The target is a bacterial deazaflavin-dependent nitroreductase, with this sequence: MANAVWDALDGVREVEITVTGRKTGRQITHPVWFVLDEDSVFLVPVTGSDSQWYKNVRQTPMIEVSANGTALSSSATPITEAGRVEHVVGLFKAKYGADTVESYYPRHDVAVQVPLG

We start from this antibody Fv: VH: EVQLVQSGAEVKKPGSSVKVSCKASGGSFRAYSVSWVRQAPGQGLEWMGGIYIYFGYTNYAQKFQGRVTITADESTSTAYMELSSLRSEDTAVYYCARRNILIPSRSAPSWGQGTLVTVSS VL: NFMLTQPHSVSESPGKTVTISCTRSSGDIGNHAVYWYQQRPGSAPTTVIYRNSRRPSGVPDRFSGSIDSSSNSASLTISGLKTEDEADYYCQSYEWSTGIRVFGGGTKLTVL

Backbone model:
Amino acid sequence: MANAVWDALDGVREVEITVTGRKTGRQITHPVWFVLDEDSVFLVPVTGSDSQWYKNVRQTPMIEVSANGTALSSSATPITEAGRVEHVVGLFKAKYGADTVESYYPRHDVAVQVPLG
Amino acid sequence: EVQLVQSGAEVKKPGSSVKVSCKASGGSFRAYSVSWVRQAPGQGLEWMGGIYIYFGYTNYAQKFQGRVTITADESTSTAYMELSSLRSEDTAVYYCARRNILIPSRSAPSWGQGTLVTVSS
Amino acid sequence: NFMLTQPHSVSESPGKTVTISCTRSSGDIGNHAVYWYQQRPGSAPTTVIYRNSRRPSGVPDRFSGSIDSSSNSASLTISGLKTEDEADYYCQSYEWSTGIRVFGGGTKLTVL
Repeated sequence: MANAVWDALDGVREVEITVTGRKTGRQITHPVWFVLDEDSVFLVPVTGSDSQWYKNVRQTPMIEVSANGTALSSSATPITEAGRVEHVVGLFKAKYGADTVESYYPRHDVAVQVPLG
Repeated sequence: EVQLVQSGAEVKKPGSSVKVSCKASGGSFRAYSVSWVRQAPGQGLEWMGGIYIYFGYTNYAQKFQGRVTITADESTSTAYMELSSLRSEDTAVYYCARRNILIPSRSAPSWGQGTLVTVSS
Repeated sequence: NFMLTQPHSVSESPGKTVTISCTRSSGDIGNHAVYWYQQRPGSAPTTVIYRNSRRPSGVPDRFSGSIDSSSNSASLTISGLKTEDEADYYCQSYEWSTGIRVFGGGTKLTVL
């Protein structure tokens, strides 16, 4: 299962994430950009720590990542150390272009790691 | 079909510095990270640090922090590792290894041939 | 800040199967990629497994990698052993929160 999702993500520009709403308990799905490094998906919330889906994963770390008809559930880990966030933002810039990332992501205070196994 | 060619063996005196090069052929140099790994005689492999080429991010093992500097020159597709304040225990073979960071399904590290650095008085 | 523990040596006869373990001291091994390297005497290491279980092009399918979350360990399995498999084998893993990579101590494989 992990390898099938991993293969489905190679070369892909966007995934869906499904998180649990912290107030309602309902499943909420968002399209997001991502990078792959090692055995993990890395995410950057557009408004950083103010983002609703980020707050939701802080309460309930289980997150589903899906693309191209496959899905995997994993436990999200917040990244708050500035040097490690800078690393993830650097990977985003390598994938999507530096100007695009600076324009689209006004806040770089947090990132999220999602292991794919 | 990636080739990593390292600079030749060096003999150094204690207290001096050494700078080892690692030239890559094939593929986009920016798409990679490069690690430096050493192996003292009869010992195992020891990670020293690495660099992400595109954005210049470096990270070093605590043991080498302050003595090692890892850099890259995109125009020549060459990574460098400089180790300062050399001691006899720095005698080792120094390897570079690189992995693709943009296409993780192709992220198997490729290794250079190694560079022997001998530190003797 | 974590360690990877390997047996110092293993031996087995040609044609048989050997498994080399790599146990992580802290943190979940399943959340960090494991790599396996082969180093023949006098040669640079080469990668035989990356991302836990994947083989680079040119590595025979008799080499396989696996993860066991219950023992917090990785394994390299070599079936159909050949005399050219005699080498040192190292595991390596990564701690994403610190950016640190760590090698196991290495395992000498003898093919008798």

Every structure and outcome here is a model's prediction rather than a measurement, and real binding may differ.

The first step is light-chain N52->K, numbering sequentially along each chain, and the modelled interaction gets stronger. In CDR-L2, the asparagine hydrogen-bonds to target D39. Lysine makes that a salt bridge and also reaches the backbone of target G117, so charge and length probably both help. This variant becomes the parent, the design we build on.

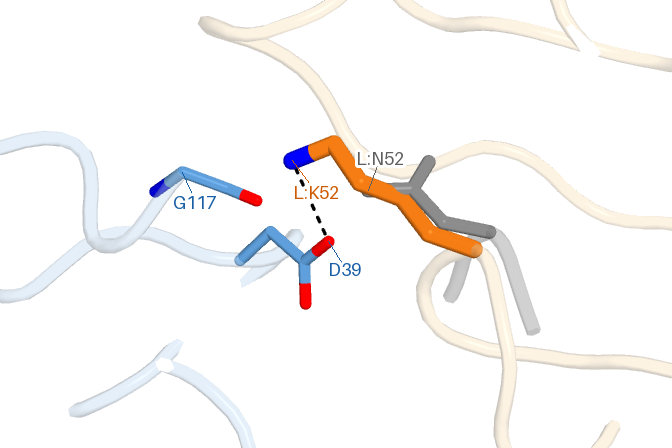
Light-chain N52->K beside target D39 and G117, with the old side chain gray, the new one orange and target residues blue. The close-ups each come from a single predicted structure, whose polar contacts are dashed; some don't hold up in repeat predictions, and the text doesn't count them.

Next come heavy-chain I103->R and light-chain R51->H, and the pair is superior by the score. Where isoleucine only grazes target D10, arginine forms a salt bridge. The histidine stays against target W6 and D39, with a hydrogen bond to D39 in place of a salt bridge, while light-chain K52 loses its bond to G117. We cannot divide the credit, and both replacements carry forward.

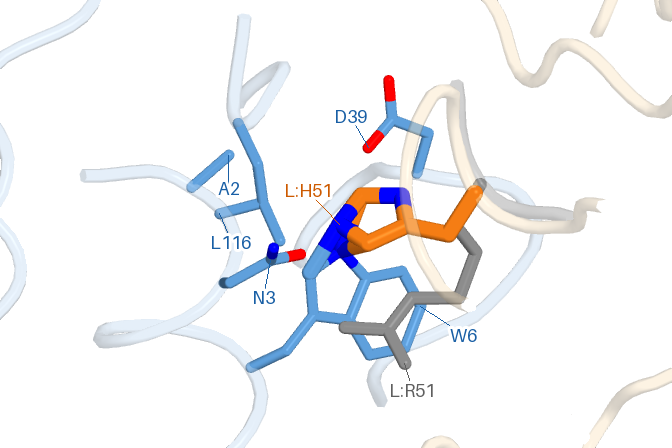
Light-chain R51->H with target N3, W6 and D39.

With heavy-chain Y57->G and R106->K, the design is more likely to bind, by the model. The CDR-H2 tyrosine lies against target G83 and H87 and hydrogen-bonds to R84 and the G83 backbone. Glycine keeps none of this, and the new lysine merely brushes target D10, so the contacts do not explain the gain. Both replacements join the parent.

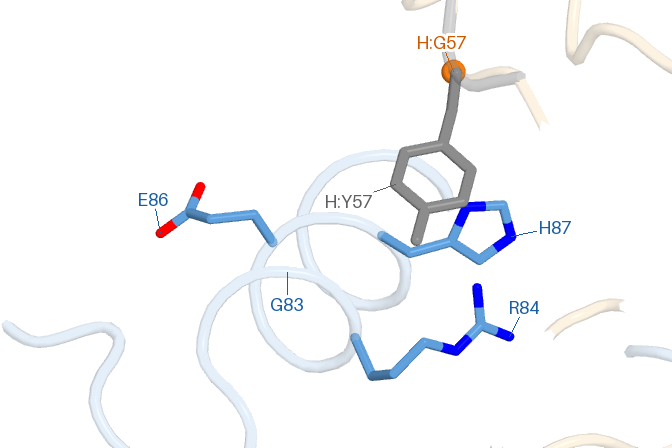
Heavy-chain Y57->G near target G83, R84, E86 and H87.

Now take heavy-chain Y54->R and F55->W. The modelled interaction gets much weaker, and the parent stays. Tyrosine rests on target K93 and A94 and bonds to the K93 backbone, whereas arginine engages only A94. Tryptophan covers target H87, G90 and L91 just as phenylalanine does, but heavy-chain Y52 loses its hydrogen bond to target D37. Extra bulk, or positive charge near K93, may sit badly against this helix.

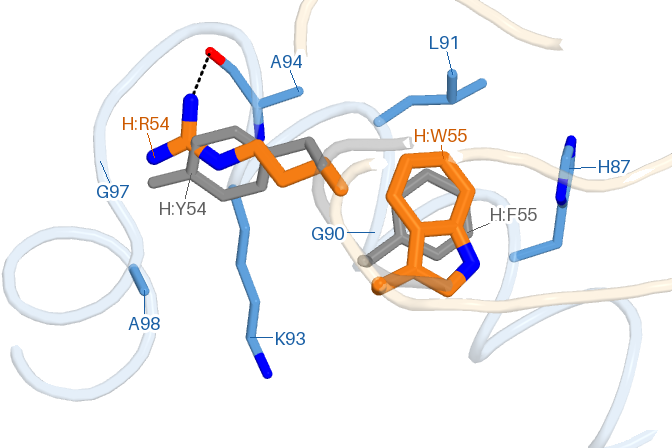
Heavy-chain Y54->R and F55->W with target H87, G90, L91, K93 and A94.

Light-chain N31->G with A33->L is inferior by the score, and we keep neither. In CDR-L1, glycine gives up the asparagine's packing against target P115, while leucine takes the alanine's place against target E38 and D39. The heavy chain also loses hydrogen bonds to target D37, K93 and D10. Perhaps the larger side chain nudges the whole antibody, though the glycine could equally be responsible.

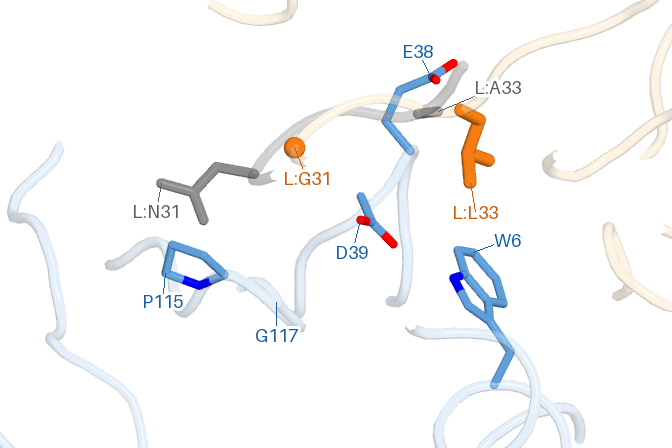
Light-chain N31->G and A33->L with target E38, D39 and P115.

The next step pairs light-chain N31->R with H51->R and comes out about level by the score, so the parent stands. Arginine 31 retains target P115 and adds a hydrogen bond to T77, and arginine 51 forms a salt bridge with target D39. Meanwhile heavy-chain S105 lets go of target W6 and D10. The gains and losses may simply cancel.

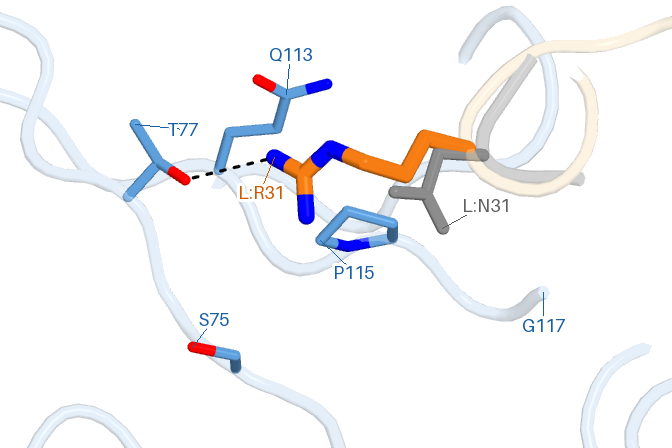
Light-chain N31->R near target T77, Q113 and P115.

Heavy-chain Y52->Q together with light-chain W96->N makes the design far less likely to bind, by the model. In the parent, the tyrosine bonds to target D37 and leans on H87 and L91. The tryptophan lies against target I79 and Q113, with its own backbone bonded to R84. The model cannot place the variant reliably, so we have no new contacts to read. Losing both aromatic surfaces is a plausible cause, and the pair is dropped.

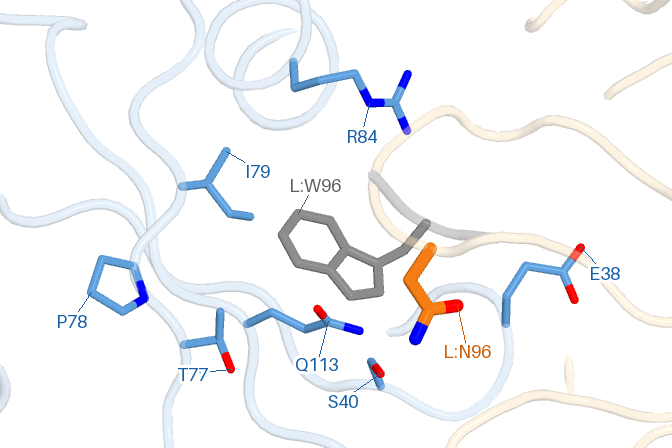
Light-chain W96->N, laid onto the parent's pose, with target I79, R84 and Q113.

When we combine light-chain K52->F and W96->Y, the result is far inferior by the score. Phenylalanine still touches target D39, but offers neither the lysine's salt bridge nor its hydrogen bond to the G117 backbone, which the current parent does make. The tyrosine preserves the backbone bond to target R84 and the contact with I79, trading Q113 for F42 and H87. An uncharged ring beside an aspartate is one suspect, although the smaller aromatic at 96 may also matter.

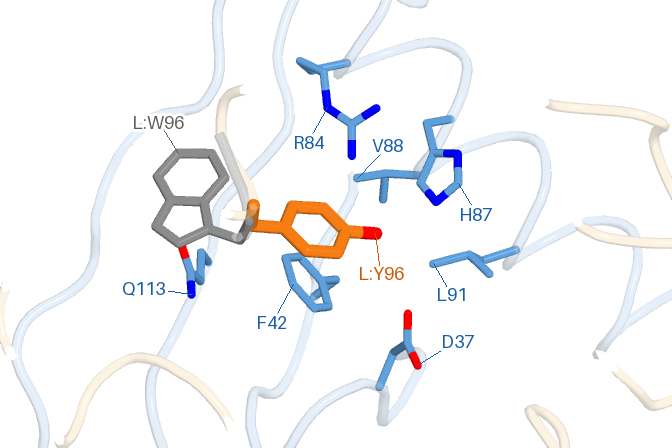
Light-chain W96->Y with target F42, R84, H87 and Q113.

On the same parent, light-chain H51->R plus K52->H weakens the modelled interaction. Arginine 51 sits against target W6 and E38, without the histidine's bond to D39. At 52, histidine offers D39 only a hydrogen bond and no longer bonds to target G117. Neither position now forms a salt bridge with D39, which suggests that a positive charge next door does not stand in for the lysine.

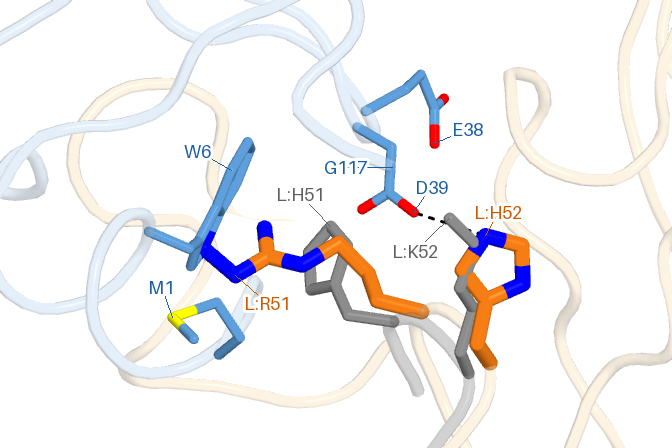
Light-chain H51->R and K52->H with target W6, E38, D39 and G117.

Heavy-chain R99->Y, on its own, is inferior to the parent by the score. This CDR-H3 arginine forms salt bridges with target D37 and E38, while tyrosine finds no lasting contact. Heavy-chain Y54 also loses its bond to the target K93 backbone. The natural inference is that these adjacent acids favor a positive partner, and the arginine stays.

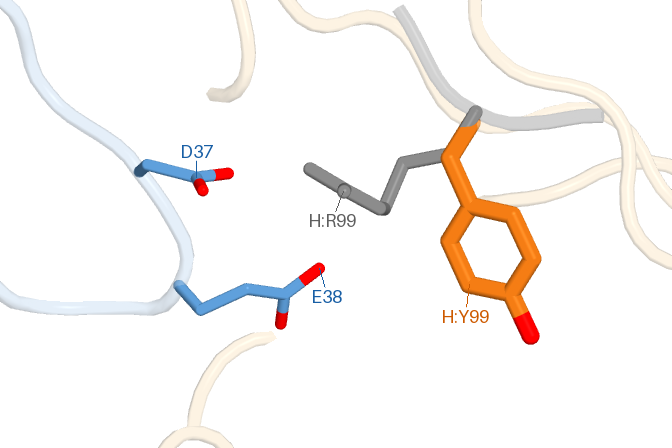
Heavy-chain R99->Y beside target D37 and E38.

Consider heavy-chain Y52->K with light-chain A33->Q: by the model, this variant is much less likely to bind. Lysine remains against target H87 and L91, but bonds to H87 instead of D37. Glutamine, like alanine, touches target E38 and D39. Around them the light chain rearranges, gaining some hydrogen bonds while its N31 leaves target P115 and its H51 loses the bond to D39. Both enlargements at light-chain 33 thus accompany a decline, though neither is tested alone.

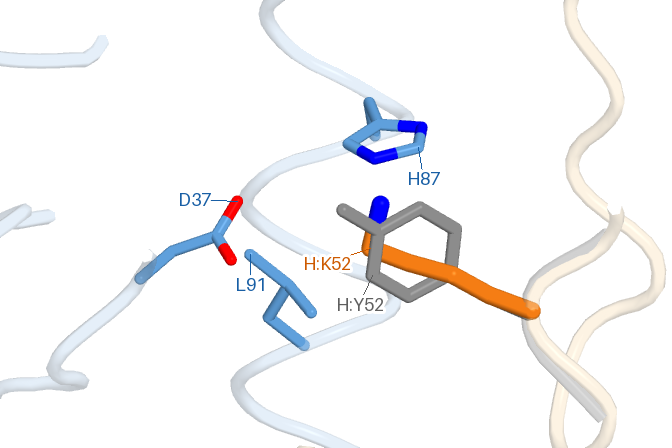
Heavy-chain Y52->K with target D37, H87 and L91.

Back on the parent, we make light-chain K52->N, and the modelled interaction gets weaker. The salt bridge to target D39 and the bond to G117 disappear, leaving the asparagine hardly in contact with D39. Light-chain H51 stops packing against that aspartate too. This reverses our first step and supports the same preference for lysine in a different background.

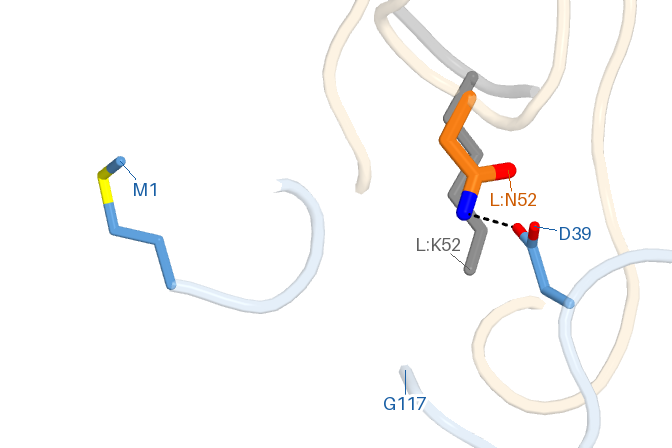
Light-chain K52->N near target M1, D39 and G117.

Heavy-chain F55->I combined with light-chain K52->N is far inferior to the parent by the score. Isoleucine holds on to target G90 and L91 but misses H87, and the asparagine only skims target G117. Hydrogen bonds to target D39 shift to other light-chain residues. Because the decline exceeds that of K52->N alone, the phenylalanine ring probably contributes something that a branched side chain cannot.

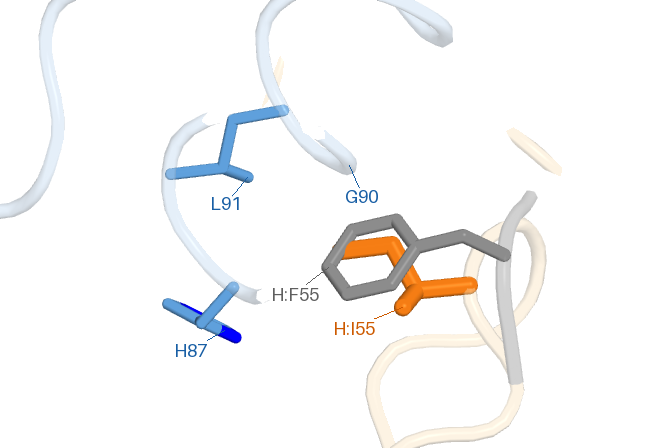
Heavy-chain F55->I with target H87, G90 and L91.

Heavy-chain K106->R leaves the modelled interaction essentially unchanged, and the parent keeps its lysine. Either residue makes only glancing contact with target D10. That points to heavy-chain Y57->G as the likely source of the gain when those two positions changed together.

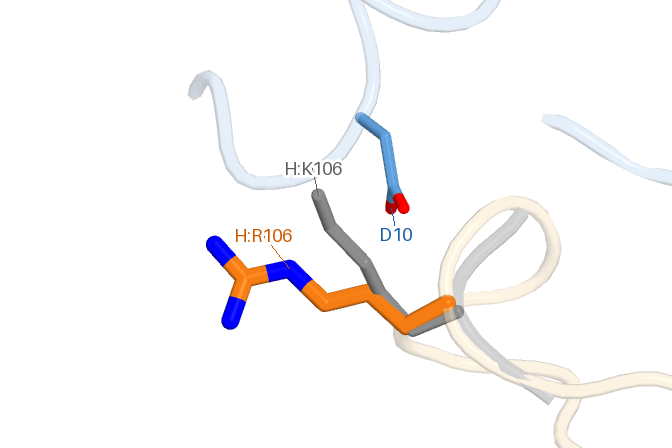
Heavy-chain K106->R beside target D10.

With heavy-chain R103->T and light-chain R54->K, the design is about as likely to bind as the parent, by the model, and neither replacement is kept. Lysine preserves the salt bridge to target D7, while threonine gives up the one to D10 and scarcely reaches it. The D10 bridge therefore looks dispensable, unless the lysine compensates for its loss.

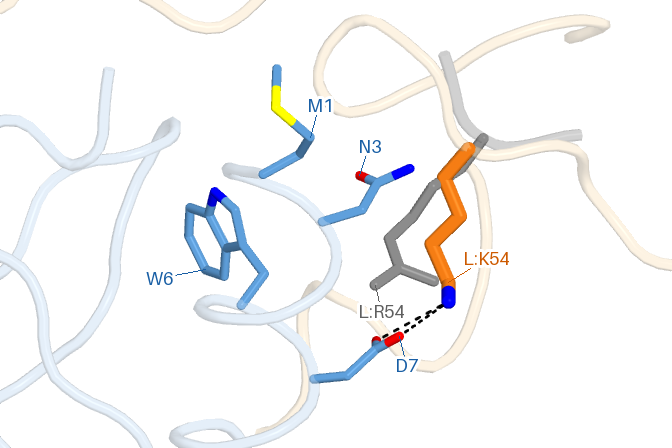
Light-chain R54->K with target N3, W6 and D7.

The best design overall is the parent from the third step, carrying heavy-chain Y57->G, I103->R and R106->K with light-chain R51->H and N52->K. It is far superior to the start by the score, and its interface is predicted with confidence.

Here is its sequence: VH: EVQLVQSGAEVKKPGSSVKVSCKASGGSFRAYSVSWVRQAPGQGLEWMGGIYIYFGGTNYAQKFQGRVTITADESTSTAYMELSSLRSEDTAVYYCARRNILRPSKSAPSWGQGTLVTVSS VL: NFMLTQPHSVSESPGKTVTISCTRSSGDIGNHAVYWYQQRPGSAPTTVIYHKSRRPSGVPDRFSGSIDSSSNSASLTISGLKTEDEADYYCQSYEWSTGIRVFGGGTKLTVL

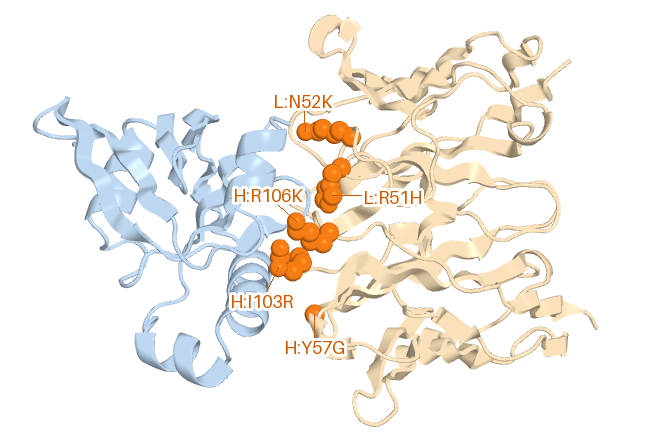
The whole final complex, with the target pale blue, the binder pale orange and side chains that differ from the start as orange spheres.

So what does this target want? The predictions favor positive side chains facing its acidic run of D37, E38 and D39, most clearly arginine at heavy-chain 99 and lysine at light-chain 52. Light-chain Y35 and R101 also engage E38, though neither is varied. Opposite target D7, either arginine or lysine seems to serve at light-chain 54, and heavy-chain 103 and 106, near target D10, appear tolerant.

Along the target helix from H87 to A94, the predictions favor the aromatic set of heavy-chain Y52, Y54 and F55, with glycine rather than tyrosine at 57. They also favor keeping light-chain W96 against target I79 and a small residue at light-chain 33, although the evidence for the aromatics and for 33 comes from paired replacements. By the model, the things to avoid are removing the positive charge at heavy-chain 99 or light-chain 52, swapping out those aromatic rings, and crowding target E38 and D39.